Engineer: The target is an HD-GYP domain-containing protein from Paenibacillus, with this sequence: MILKNVLDMLDPEHSKRVRMLSMDLARALKLSEREIELIGYGALYHDIGKISIPTSILESTSKLSEDEYKLMQRHVDYGLSILSVYTGEEMEAAQTIVASHHERWDGLGYPHGLMGEEIPLYGRIVSICDVFDALSSERAYKEAWPLGQVLDYVKGQHGKAFDPRITDRFLELVYEGAVV

The starting design is a 64-residue minibinder: RREEEREGARAVMNFLLRLRARDPRSQKSAEELIEEFVAEYPDDARALGPRLLDVFMHLYITLF

Backbone model:
Amino acid sequence: MILKNVLDMLDPEHSKRVRMLSMDLARALKLSEREIELIGYGALYHDIGKISIPTSILESTSKLSEDEYKLMQRHVDYGLSILSVYTGEEMEAAQTIVASHHERWDGLGYPHGLMGEEIPLYGRIVSICDVFDALSSERAYKEAWPLGQVLDYVKGQHGKAFDPRITDRFLELVYEGAVV
Amino acid sequence: RREEEREGARAVMNFLLRLRARDPRSQKSAEELIEEFVAEYPDDARALGPRLLDVFMHLYITLF
């Protein structure tokens, strides 16, 4: 199955952790059991479009151009095209998340620069969980951050990168878990 | 200005995409990369102003 192969080429443990975090956050936000299931399914594939960025495409350009902005849109569009061969509510949730989880609450994200509630709810939820996990995890280019530093970053992005109300709920959720 | 901030954010995206394409195994810290961005794109860094660090870090985290 092509989706399984793509997931194996990405960081599958990151994807599983983002799935779990997103479901916990959705539950804390009082979403329905069906919505929680859909977010969990879609969050698993949130990074699927990252396989489409060739290492050599942009070497000739020294400044931002409209063509380079279109490349960012193609990155997302490629992920959506992979998912488009599948149907059903689960795949629609995955497509929504792929299309929107890099948008920022303040409109400075991509691919469309959506602002505030223009960003689909599932995208806003997965966005914060994705960043939290990326900072909490060791990667080839960075050490894992201590939890306190991760939470300070997330708090600092309240109303900037992240939906302020979802951020408040996320921080409450993590603080409750850190005590337990 | 909103439009100038958006242009600055696009410059950050371009810088990071080129870095990922050119040097995907870079060991440089985000701080070192921000310094390089400011040196290469000074007008865009100025356009972001106080938003530079927040936007850069968020895009860096999501792309790497």

Where does it sit?

Analyst: The structures and outcomes here are all computed, not measured. Two binder helices meet the target. On helix 1, A9 rests against target L108, M13 against target M72 and Y110, and R20 hydrogen-bonds to the backbone of target K50. On helix 4, V55, L59, Y60 and I61 cover target L108, Y110, Y141, L135 and Y153, while binder R51 and D54 form salt bridges with target D106 and K160.

Engineer: So if I introduce Y60F in the binder, does binding go down?

Analyst: No, predicted binding holds about steady. Either ring lies against target Y141, which suggests the tyrosine hydroxyl adds little. The starting design remains the best design so far.

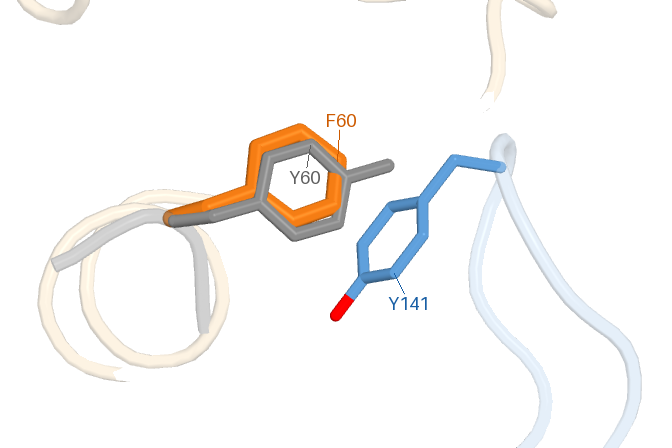
Y60F beside target Y141, with the old side chain in gray, the new one in orange and the target in blue. Only one of the repeated predictions is pictured each time, with dashes for its possible hydrogen bonds; the text goes by what most predictions agree on, which may be fewer bonds.

Engineer: Would the D44A mutant be a stronger or a weaker candidate?

Analyst: Stronger, the prediction says, so A44 is carried forward. This helix 3 position has no consistent target contact before or after, so contacts don't explain the gain. Alanine generally suits a helix better than aspartate and may steady the binder's fold.

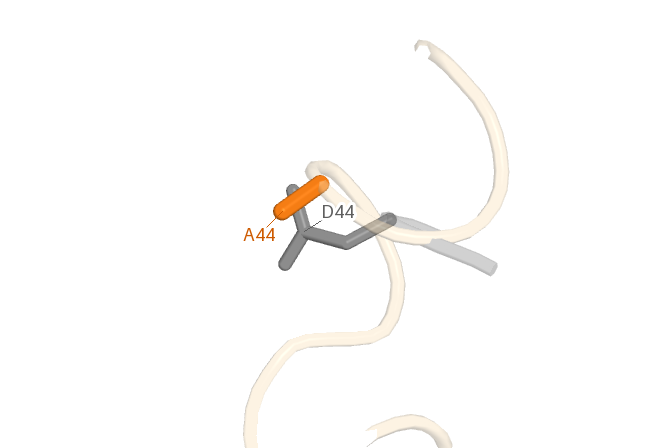
D44A, with no target residue close enough to be drawn.

Engineer: Is R25E with L63F neutral as far as binding goes?

Analyst: No, it's predicted to be detrimental. Binder R25 is in a loop with no lasting target contact, while L63 on helix 4 just grazes target K50, H75 and Y110. The mutant can't be placed reliably, so its contacts are unknown. The ring might crowd that spot, or the charge reversal might be responsible.

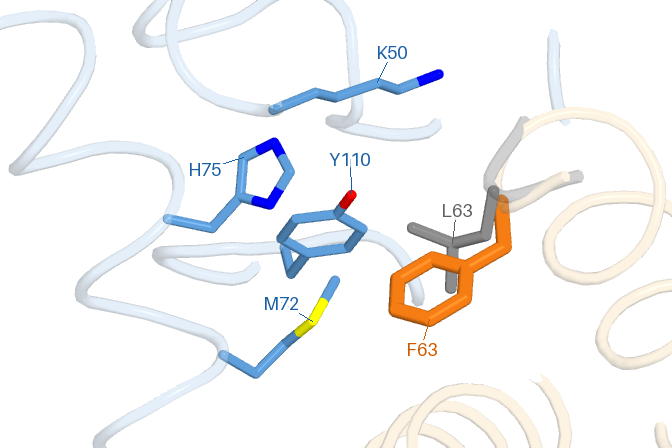
L63F among target K50, M72, H75 and Y110.

Engineer: Does R20E with D54E help or hurt?

Analyst: It hurts predicted binding. In the best design so far, R20 bonds to the backbone of target K50, and D54 on helix 4 now pairs with target R104, close to the like-charged target D106. Glutamate can't donate a hydrogen bond as arginine does, and at 54 it extends the acid by one carbon. Either could matter, but the mutant's position is too uncertain to tell.

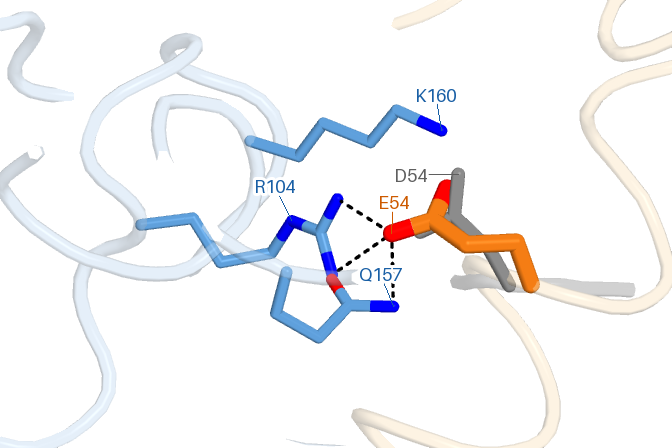
D54E with target R104, Q157 and K160.

Engineer: Does N14E with M57A give the target a stronger partner than the best design so far?

Analyst: No, a weaker one is predicted, with no dependable placement. Binder N14 on helix 1 lies against target E68, so a glutamate there could be repelled. Binder M57 on helix 4 only brushes target Y153, and alanine would probably fall short of it. The two effects can't be separated.

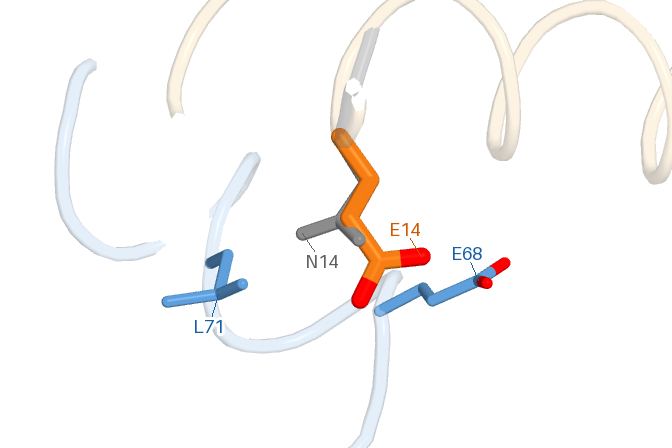
N14E near target E68 and L71, with the mutant laid onto the earlier design's pose.

Engineer: Quick check on D54N with F64I: gain, loss, or wash?

Analyst: A predicted loss. Asparagine removes the charge that binder D54 offers target R104. F64, the binder's last residue, bonds to target R139 through its backbone, which isoleucine could also do in principle, though with a different side-chain shape. How this mutant sits is unresolved, so the lost charge is only a suspect.

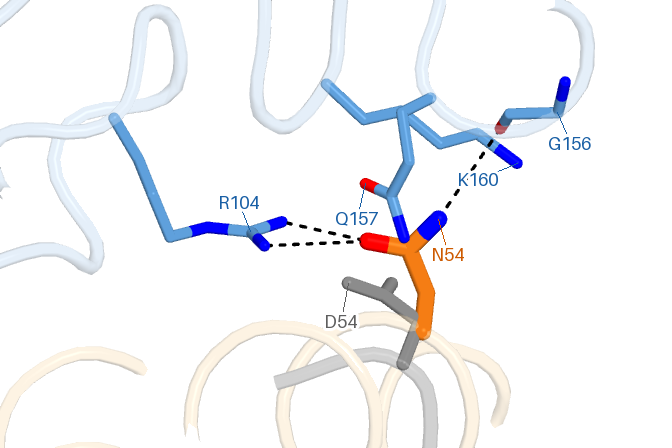
D54N with target R104, G156, Q157 and K160.

Engineer: If I introduce R20A and M57Y, does binding go down?

Analyst: Yes, it's expected to drop. Alanine can't supply R20's hydrogen bond to the backbone of target K50, and tyrosine puts a rigid ring where methionine only skims target Y153. Both are plausible costs, but there is no trustworthy arrangement of the mutant to confirm them.

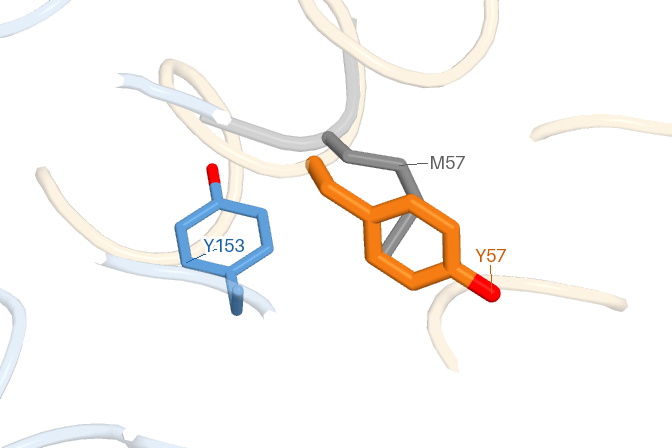
M57Y beside target Y153.

Engineer: Would a mutant with L17Q and P24K be a stronger or a weaker candidate?

Analyst: Weaker, it seems from the prediction, and its placement is unclear. In the best design so far, L17 on helix 1 nestles against target M72 and H75, where a polar amide may fit poorly. Binder P24 has no regular target contact, but losing proline could loosen its loop.

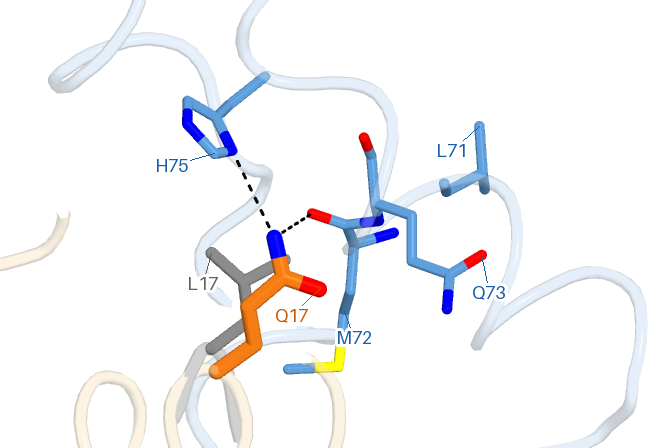
L17Q among target L71, M72, Q73 and H75.

Engineer: Is D54S with L59V a neutral pair of changes?

Analyst: No, it's predicted to be severely detrimental. Serine can't keep D54's salt bridge to target R104. Valine is shorter than L59, which leans on target Y110, and is less comfortable in a helix. Helix 4 may lose two supports at once, though the mutant gives no reliable contacts to check.

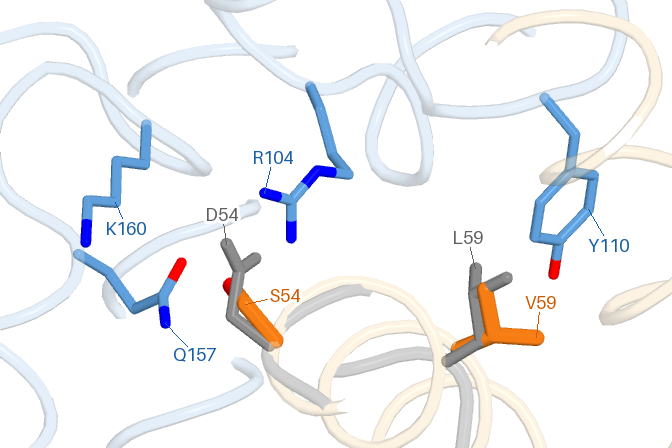
D54S and L59V with target R104, Y110, Q157 and K160, the mutant laid onto the earlier design's pose.

Engineer: Does L17F help or hurt?

Analyst: Neither, as modelled. Leucine touches target M72 and H75, whereas phenylalanine touches H75 and Y110. The position appears to accept a larger hydrophobic group, trading one neighbor for another. L17 stays.

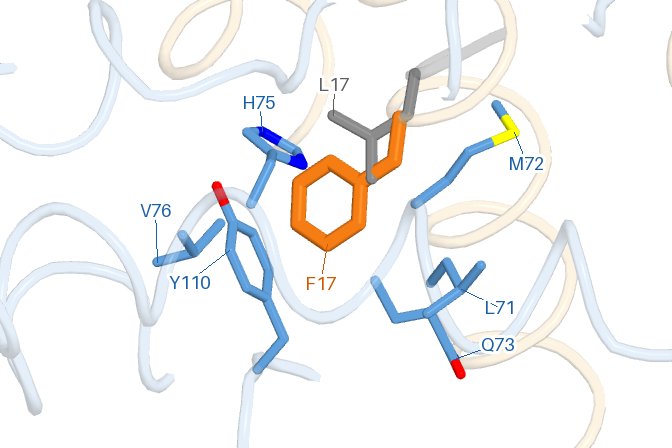
L17F with target residues including M72, H75 and Y110.

Engineer: Does A9V give the target a stronger partner?

Analyst: No, a weaker one, by the prediction. Both side chains meet target L108, and binder E5 now reaches it too. But binder M13, N14 and H58 lose their packing against target M72, E68 and A161, respectively. The likely reading is that alanine lets helix 1 sit close, and branched valine shifts it.

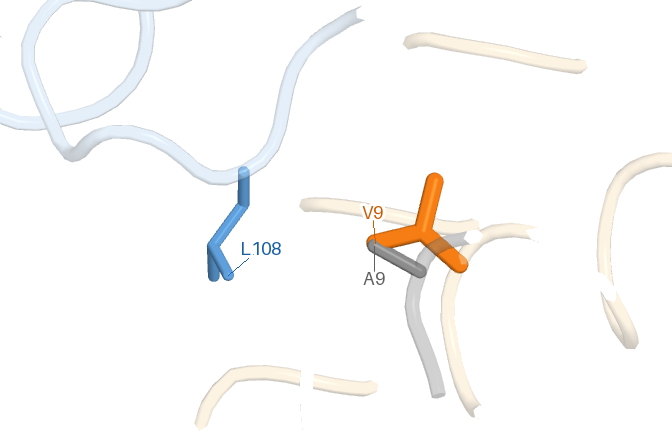
A9V against target L108.

Engineer: And F64E: gain, loss, or wash?

Analyst: A computed loss. In place of F64's backbone hydrogen bond to target R139, glutamate makes a salt bridge with it and lies against both R139 and target K50. Meanwhile, binder T62 loses its backbone hydrogen bond to K50. The new charge pair apparently doesn't repay the disturbance at the binder's tail.

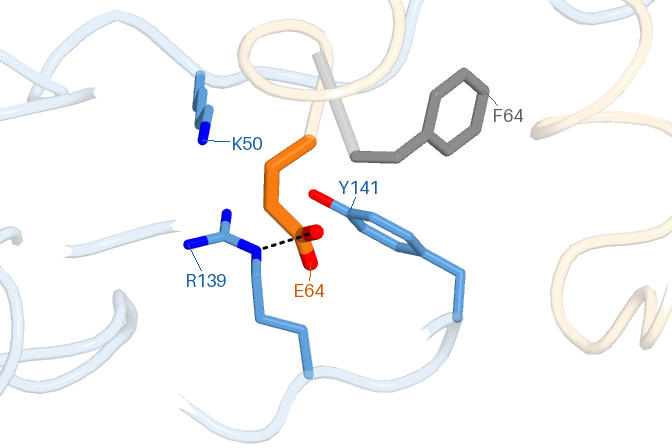
F64E with target K50, R139 and Y141.

Engineer: If I introduce R6L and A9L, does binding go down?

Analyst: Yes, predicted binding drops steeply, and the mutant has no clear seat on the target. Binder R6 on helix 1 lightly touches target G107, L108, G113 and M115, and A9 sits against L108. Crowding at position 9 would agree with A9V, but removing the arginine may contribute.

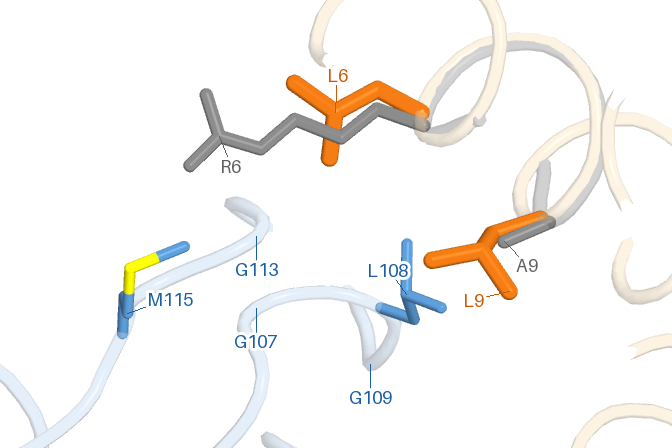
R6L and A9L near target G107, L108, G109, G113 and M115, the mutant laid onto the earlier design's pose.

Engineer: Would P24S with R25D make a stronger or a weaker candidate?

Analyst: Weaker, as predicted. Neither binder loop position holds a target contact before or after, and binder R2 actually gains one with target M115, so contacts don't account for it. Altered loop stiffness or charge might.

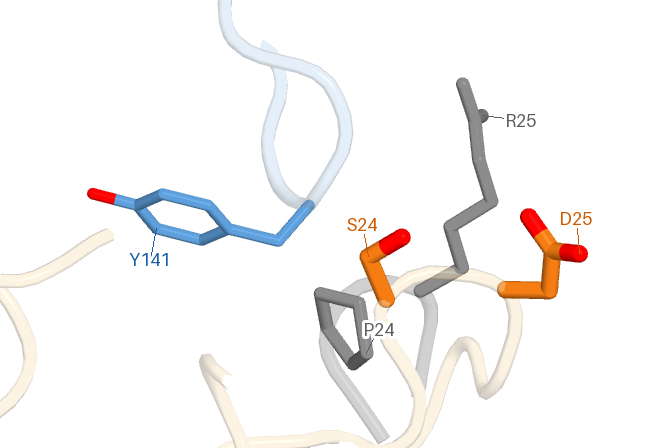
P24S and R25D, with target Y141.

Engineer: Is R18K with R20L neutral as far as binding goes?

Analyst: No, the pair is predicted to be detrimental. On helix 1, binder R18 only grazes target L71, and lysine keeps its positive charge. Leucine's side chain can't replace the hydrogen bond from binder R20 to the backbone of target K50. That makes R20L the likelier cause, but the changes come together and the mutant's placement is too doubtful to confirm it.

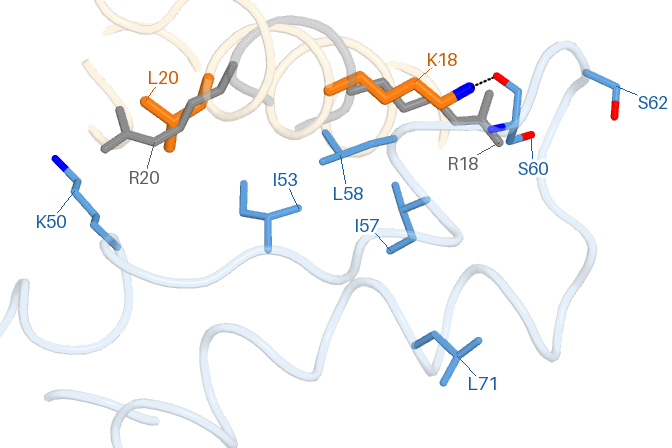
R18K and R20L with target residues including K50, L58, S62 and L71.

Engineer: Does M13H help or hurt?

Analyst: It helps predicted binding, and H13 joins A44 in the best design so far. Histidine keeps methionine's contacts with target M72 and Y110, adds target G109, and hydrogen-bonds to the backbone of target L108. Binder R6 gains a bond to the backbone of target G107, and binder L17 reaches Y110, although binder H58 loses its hydrogen bond to target R104. A ring that can both pack and hydrogen-bond may suit the edge of this target loop.

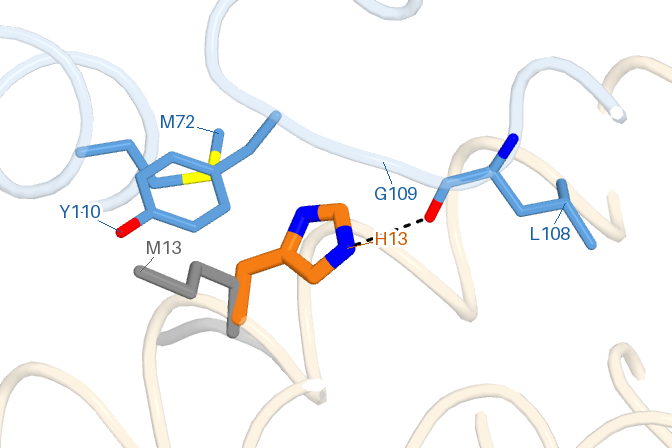
M13H with target M72, L108, G109 and Y110.

Engineer: From there, does H13S with S26T give the target a stronger partner?

Analyst: Yes, a stronger one is predicted, and both changes are kept. Serine still touches target M72 and Y110 but gives up G109 and the bond to L108, so that bond appears dispensable. In the binder loop, S26 grazes target A140 and Y141, and T26 only Y141. Binder H58 recovers its bond to target R104 and binder L17 gains target L71, while binder R2 loses a bond to the backbone of target D106. A smaller residue at 13 might let the helices settle, but neither change can be credited alone.

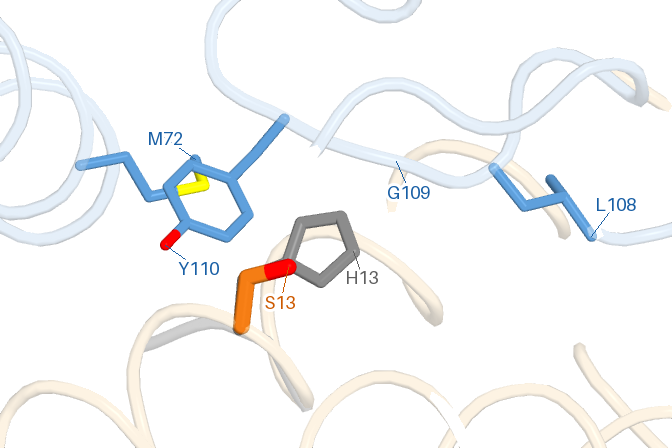
H13S with target M72, L108, G109 and Y110.

Engineer: Quick check on Q27R with L53A: gain, loss, or wash?

Analyst: A predicted gain, and both are carried forward. Binder Q27 in the loop brushes target A140, and arginine brushes Y141 as well. Position 53 on helix 4 has no persistent target contact either way, and binder L17 loses its packing against target L71 and Y110. These contacts don't explain the improvement or show which change supplies it.

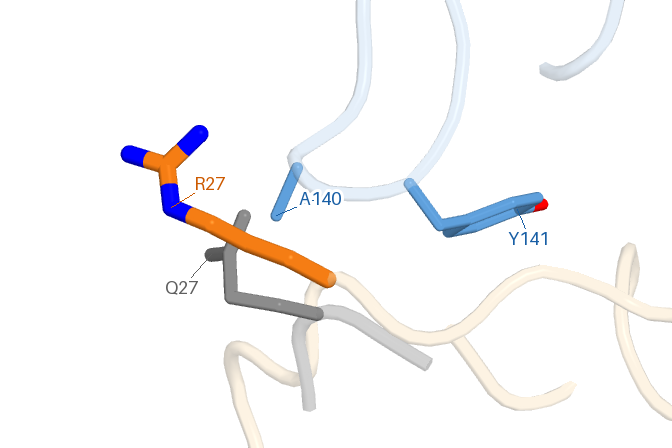
Q27R near target A140 and Y141.

Engineer: Which design is best overall?

Analyst: The one carrying M13S, S26T, Q27R, D44A and L53A, which is predicted to bind far better than the start and has a confidently modelled interface: RREEEREGARAVSNFLLRLRARDPRTRKSAEELIEEFVAEYPDAARALGPRLADVFMHLYITLF

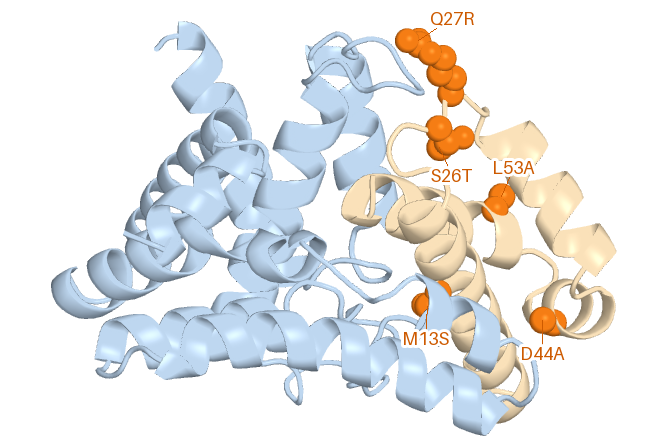
The whole final complex, with the target in pale blue, the binder in pale orange and side chains that differ from the start as orange spheres.

Engineer: What does this target want from a binder?

Analyst: The predictions favor two helices with closely fitted side chains. On helix 1, that means a small alanine at 9 against target L108, serine or histidine at 13 against target M72 and Y110, and leucine or phenylalanine at 17 beside target H75. They also favor keeping neutral N14 next to target E68, and R20, which in the final design hydrogen-bonds to H75 despite the positive target K50 nearby.

On helix 4, hydrophobic V55, M57, L59, I61 and L63 cover target L108, Y110, V131, L135 and Y153, and either tyrosine or phenylalanine at 60 serves against target Y141. Around them, binder R51 pairs with target D106, binder D54 and H58 engage target R104, and the backbones of binder T62 and F64 bond to target K50 and R139.

The predictions disfavor extra bulk at binder position 9 and glutamate at 64. Every mutant replacing binder R20, P24, R25 or D54 also fares worse, though always with two changes at once, so those warnings are less certain. Positions with little or no target contact deserve attention too: the predictions favor alanine at 44 on its own, and arginine at 27 together with alanine at 53.